Substitutions in a nanobody against an Agromyces HAD domain-containing protein

The target is a HAD domain-containing protein from Agromyces.

Target sequence: MKLTRILLDIDGTLTSPGAASVWGGELQKATIFVAPYSRADEARIIVEWSPRAIDAIRRIAVRPDVAVAWFSTWGAQAHSVFAPLVGLPEIRYAVLPPNDPLAQTAAWKYVAIADEIFRGSPPLIVIDDRLDDSVLAGIRARAREFGSRFHVVRPDPMVGITPGEVDRITAWVERD

Starting nanobody, numbered sequentially rather than by an antibody scheme: EVQLVESGGGLVQAGGSLRLSCVASGITISRRVMAWYRQPPGNERDWVATIHLGLTLYADSVKGRFTVSRDNAKNTLYLQMNSLEPEDTATYYCWDKLSDIWGQGTLVTVSS

This is the structural model for those sequences.
């Protein structure tokens, strides 16, 4: 059975203030106390999400032909805090972000994407709102070199992932 | 170490029912994506059913006849199989998606 790998961001993808405009319904929100992975202090943060968007992602994540991995500056707290809060399954993280906040630029994500492509041919989908087109062109060329199918979904961070984007992901999983 | 142990397989006549069990150790299955697969003789493993919290999904070939469930207190996954057909003859496996660990399988034989 073919396995599609999905790298999944949180902020600007699953948590966005305008998600209700594309999913309908009401946002859920919670105030939580977390120590961000890159800081020692607890922080009070407000998390907002569309239950409908989360359910759509959960339906992809539970598919037998899909392996989702966290790809977020939330680091280990994507698993320990975010997933149980919103009702997503236990999901491994692809790579932990650097501890140093200045090192948490998009560069560590691009390196991780390139490594995933180098390691294998199974299809790779990256869902992240903040990937630069010029760097993506280089990654796509590398994917063609290794015969890897590579897709990117870049949600508008003001609305997050949309129903149309979920449909596109599902179509790729089913074709690949 | 994660272990999954299936049981409940056997010989049954077409139209009959069986309930399979999968006891998990080394993990707590309550929030895990767990699935049942089956491998008919001489064929590849086919997906049967998936469960996550209150979400259940089924292959078209078993919808309406099979029900996946779990008992979190016993850390046990179940597959209730009703209206069995000879085409359901297979070794049935449980699978924990996160760890990619499989059980040893339990054989179900449906005679006509």

Every structure and binding effect described here is computed, not measured.

Round 1 swaps in L57Y, in CDR2, and the nanobody ends up a weaker predicted binder. Leu57 only grazes target Arg59 and Val62, and with tyrosine there is no reliable pose. The larger ring may be hard to accommodate with the loop as it stands. The starting sequence remains the working design.

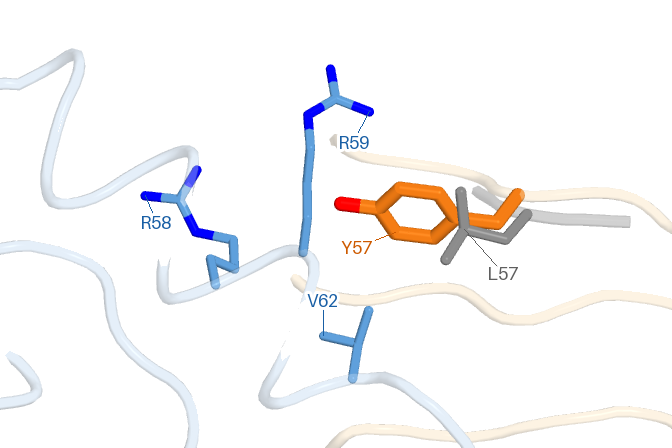
L57Y beside target Arg58, Arg59 and Val62, with the old side chain gray, the new one orange and target residues blue. The close-ups each come from a single predicted structure, whose polar contacts are dashed; a bond that most other predictions lack is treated as absent in the text.

In round 2, the L55P variant's predicted affinity decreases. Leu55, in CDR2, rests against Arg58, Arg59 and Val62 on a target helix, whereas the variant cannot be placed with confidence. Proline's shorter reach and constrained backbone may both be responsible. Leucine stays.

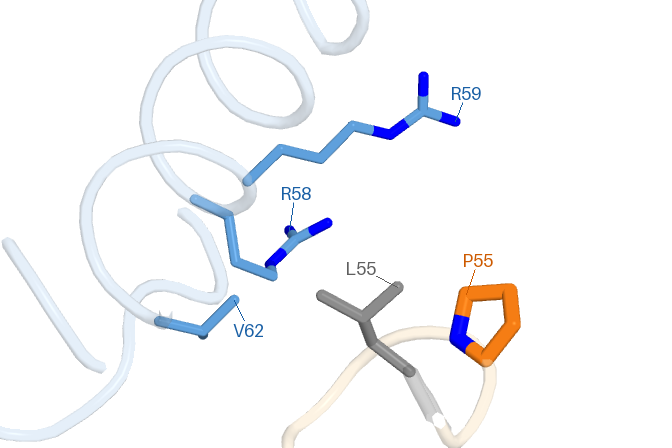
L55P beside target Arg58, Arg59 and Val62.

Round 3 combines R31N and V33G in CDR1 with H52G and L55F in CDR2, and is predicted to bind more loosely than the working design. Beforehand, Arg31 touches target Pro84 and Leu55 lies along the helix. Val33 and His52 share target Val62 and Pro89, with His52 also meeting Leu88 and hydrogen bonding to Arg58. The variant has no dependable pose and is dropped. The glycines may hollow out the interface, though no single substitution can be blamed.

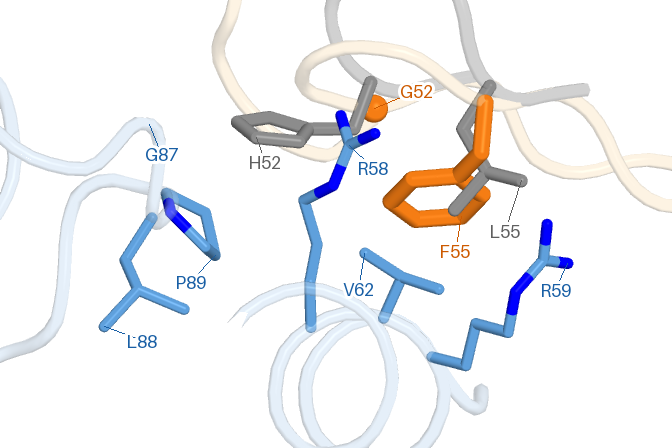
L55F and H52G laid onto the earlier pose, near target Arg58, Val62, Leu88 and Pro89.

When round 4 applies H52F and L55I in CDR2 with L98F and D100E in CDR3, binding is expected to strengthen. Phe52 loses histidine's hydrogen bonds but still lies against target Arg58, Val62, Leu88 and Pro89, a largely nonpolar patch that plausibly suits it. Ile55 keeps target Arg58 and Arg59 but loses Val62. Phe98 retains leucine's contacts with target Glu90, Ile91 and Arg92 and adds His79, while neither acid at binder position 100 makes a lasting contact.

Elsewhere, binder Arg31 gains packing and a backbone-to-backbone hydrogen bond with target Glu90, and binder Thr50 meets target Val62. The credit belongs to the group, and all four substitutions enter the working design.

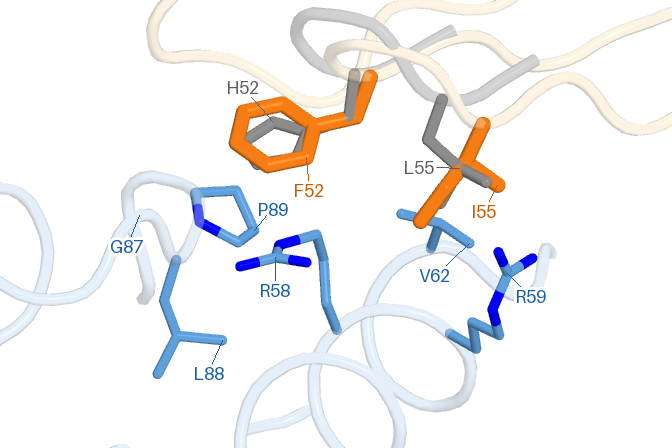
H52F and L55I among target Arg58, Arg59, Val62, Leu88 and Pro89.

Swap in V33I, I55L, K97R and F98P for round 5, and modelled binding ends up weaker. Lys97, in CDR3, had hydrogen bonded to the backbone of target Ala61, Arg63 and Val66. Now the nanobody sits differently, with Arg97 forming a salt bridge to target Asp100 and touching Leu102. Ile33 brushes target Leu102 and Val111, Leu55 meets target Gly138, and binder Pro98 has no steady partner. Changing two CDR3 anchors together may undermine the original pose. None of the four is kept.

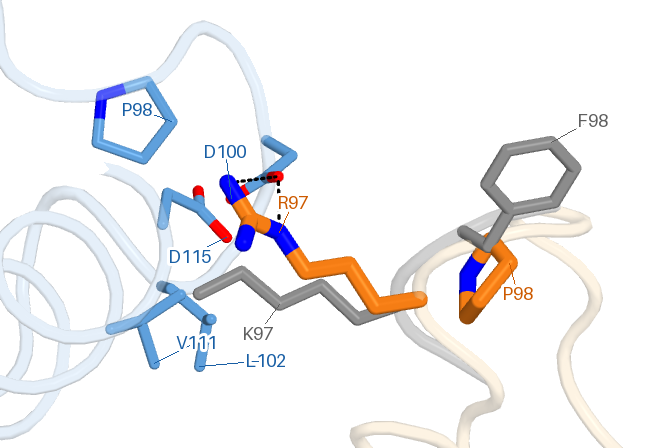
K97R and F98P, with the old binder overlaid on the variant's pose, near target Asp100, Leu102 and Val111.

In round 6, the I55V variant's computed affinity falls. Ile55 presses against target Arg58 and Arg59, while valine, one carbon smaller, only skims Arg58 and Val62. It is probably too short to cover the helix, and isoleucine stays.

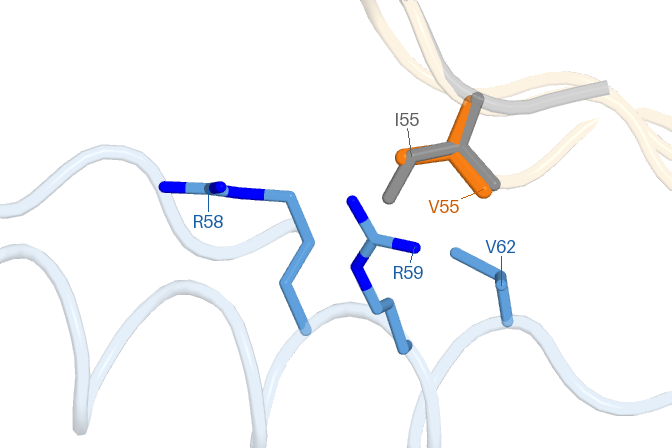
I55V beside target Arg58, Arg59 and Val62.

Round 7 brings F52W, with a prediction of far looser binding than the working design. Phe52 fits among target Arg58, Val62, Leu88 and Pro89, but tryptophan yields no trustworthy pose. Its double ring may be too bulky for the space, and Phe52 is retained.

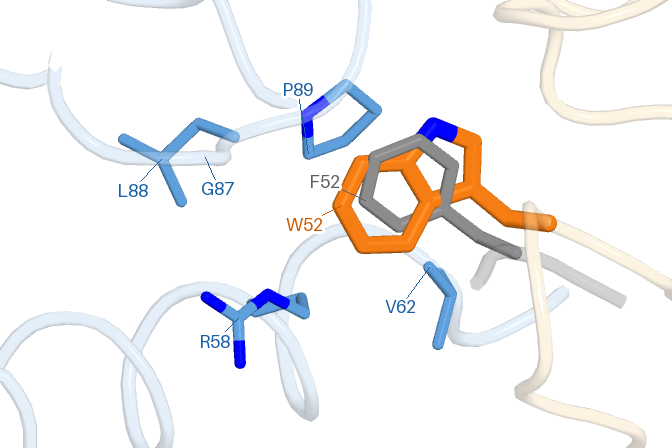
F52W among target Arg58, Val62, Leu88 and Pro89.

When V33L is applied in round 8, binding is expected to weaken. Val33 sits on target Val62 and Pro89, whereas Leu33 meets target Leu102 and Val111 in another pose. The earlier variant containing Ile33 also moved, suggesting that the original site leaves little room beyond valine. The working design is unchanged.

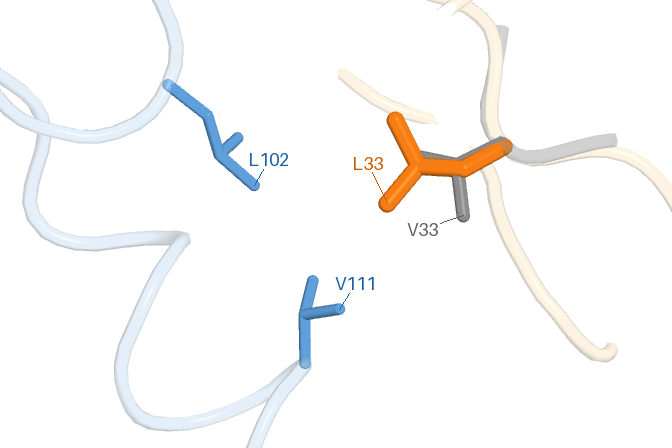
V33L, with the old binder overlaid on the variant's pose, near target Leu102 and Val111.

Swap in L53R for round 9, and the nanobody ends up a far stronger predicted binder. Leu53, in CDR2, makes only glancing contact with target Arg58 and Gly87. Arg53 puts a positive charge near that same Arg58, which would ordinarily be unfavorable, so the contacts do not explain the gain. L53R joins the working design.

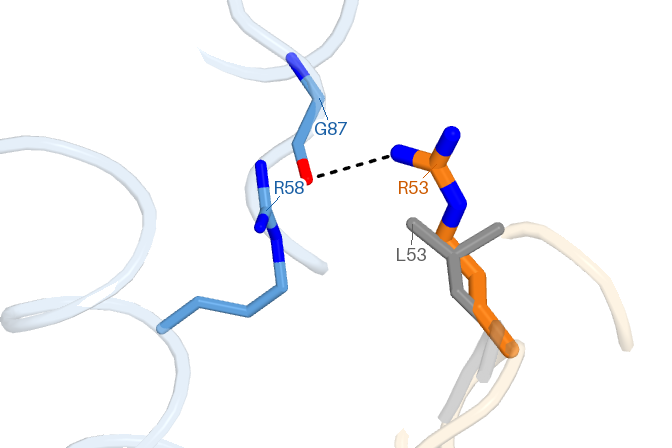
L53R beside target Arg58 and Gly87.

In round 10, the F98V variant's predicted affinity drops sharply. Both residues hydrogen bond through their backbone to target Arg92, but Phe98 covers target His79, Glu90, Ile91 and Arg92, while valine packs against Glu90 alone. Since the hydrogen bond survives, lost side-chain packing is the likely cause. Phe98 stays.

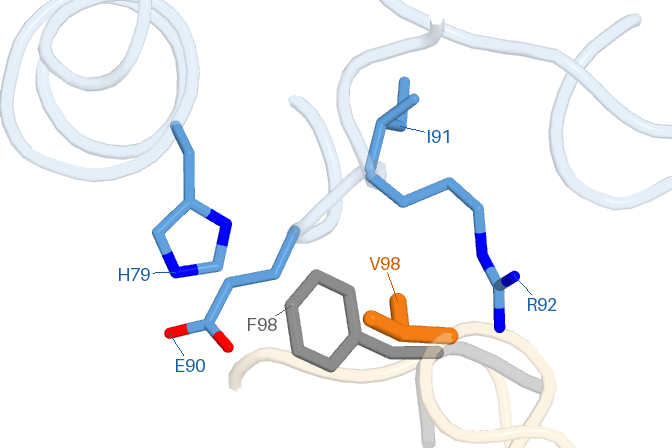
F98V beside target His79, Glu90, Ile91 and Arg92.

Round 11 brings R53Y, predicted to be looser than the working design. Arg53 lies near target Arg58, but Tyr53 appears in a different pose, against target Ala114, Asp115 and Phe118. It hydrogen bonds to Asp115 and, through its backbone, to target Arg142. Richer contacts at one residue need not make a better interface overall, and Arg53 is retained.

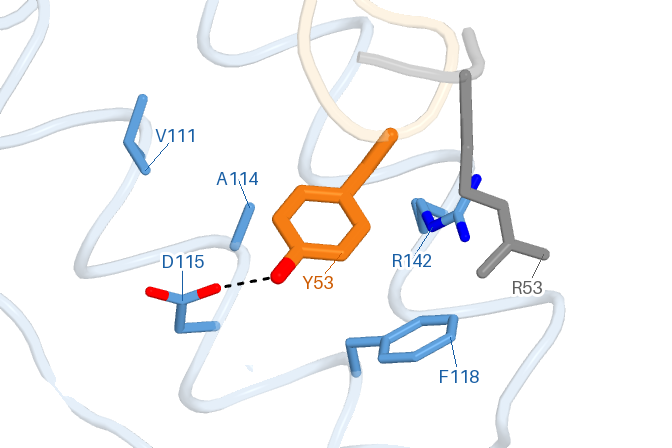
R53Y, with the old binder overlaid on the variant's pose, near target Ala114, Asp115, Phe118 and Arg142.

When round 12 applies V33L, F52H, I55Q and S99R, binding is expected to weaken greatly. In the working design, Val33, Phe52 and Ile55 together cover the target helix and Pro89, and the backbone of CDR3 Ser99 hydrogen bonds to target Arg92. The variant finds no convincing pose and is discarded. Crowding at 33 and greater polarity at 52 and 55 could contribute, but their effects cannot be separated.

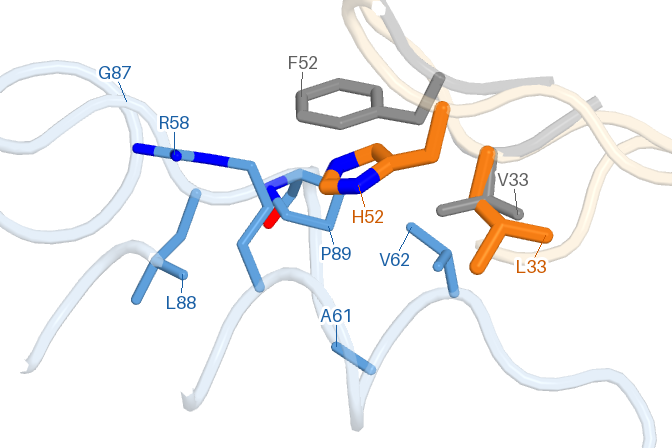
F52H and V33L laid onto the earlier pose, near target Arg58, Val62, Leu88 and Pro89.

Swap in F52L, R53Y, F98V and E100V for round 13, and modelled binding ends up far weaker. The nanobody relocates, with Leu52 on target Val111 and Tyr53 again beside target Ala114, Asp115 and Phe118. Val98 and Val100 make no sustained contact, so Phe98's packing and Glu100's light touch on target Arg92 are gone. This agrees with the losses from R53Y and F98V individually, and the set is dropped.

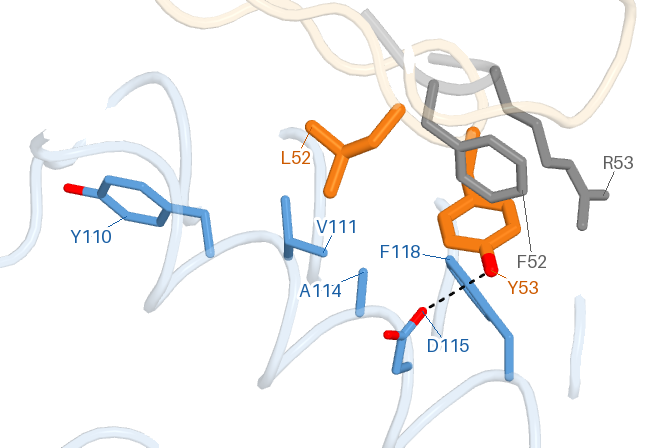
F52L and R53Y, with the old binder overlaid on the variant's pose, near target Val111, Ala114, Asp115 and Phe118.

In round 14, the F98L variant's computed affinity decreases. Leucine still reaches target Glu90, Ile91 and Arg92, but loses His79 and the backbone hydrogen bond to Arg92. It costs less than valine did, suggesting that this position rewards broad coverage. Phe98 is kept.

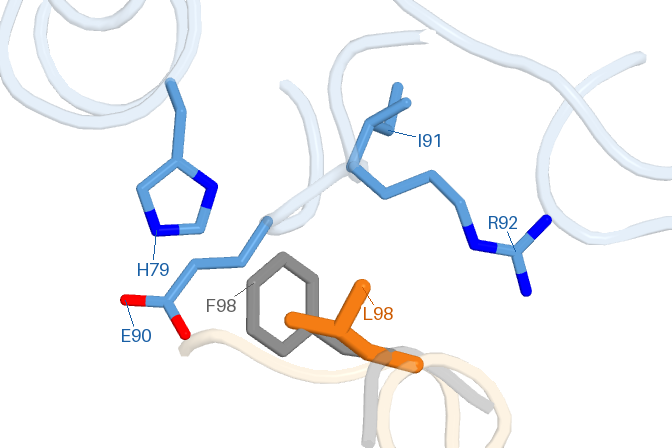
F98L beside target His79, Glu90, Ile91 and Arg92.

Round 15 brings L57Y, predicted to be tighter than the working design. Leu57 by now rests on target Val62. Tyrosine keeps that contact, extends to target Arg63 and Pro64, and hydrogen bonds to the backbone of Arg59, while binder Ile55 gains contact with Val62. The same substitution lost in round 1, so the intervening changes may have positioned CDR2 to accept the ring. L57Y is carried forward.

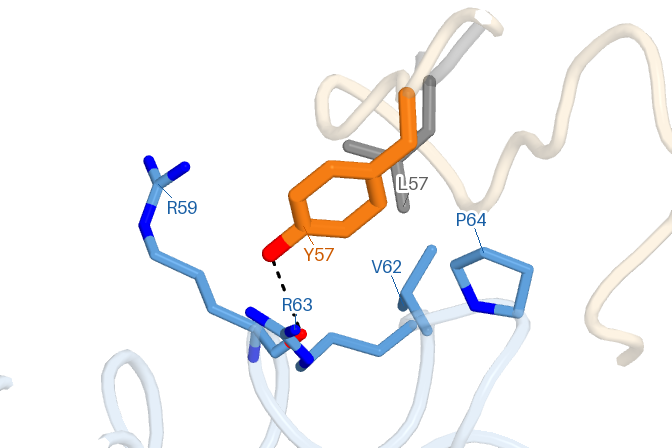
L57Y beside target Arg59, Val62, Arg63 and Pro64.

The best design overall carries H52F, L53R, L55I, L57Y, L98F and D100E. It is predicted to bind far better than the start, with a confidently modelled interface.

Final sequence: EVQLVESGGGLVQAGGSLRLSCVASGITISRRVMAWYRQPPGNERDWVATIFRGITYYADSVKGRFTVSRDNAKNTLYLQMNSLEPEDTATYYCWDKFSEIWGQGTLVTVSS

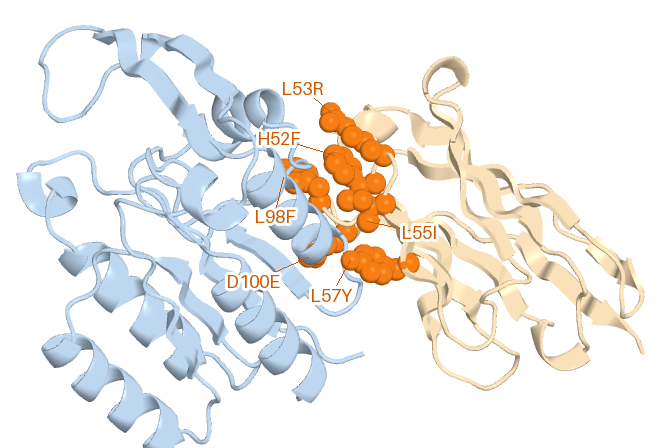
The whole final complex, with the target pale blue, the binder pale orange and side chains that differ from the start as orange spheres.

Against this target, the predictions favor closely fitted nonpolar side chains over the helix bearing Arg58, Arg59 and Val62 and the loop at Leu88 and Pro89. On the binder, that means a compact valine at 33, phenylalanine at 52 and isoleucine's reach at 55. With the other substitutions in place, tyrosine at 57 adds packing and a hydrogen bond. Arginine is strongly favored at 53, although its final contact with target Gly87 does not explain why.

The predictions also favor a broad aromatic side chain at binder position 98, spanning target His79 and Glu90 through Arg92. Polar contacts complete the modelled interface, though none is tested alone: binder Arg31 and Arg32 form salt bridges with target Glu90, and Lys97 hydrogen bonds to the target backbone. The changes to avoid are leucine at 33, tryptophan at 52, tyrosine at 53, proline or valine at 55, and smaller aliphatic side chains at 98.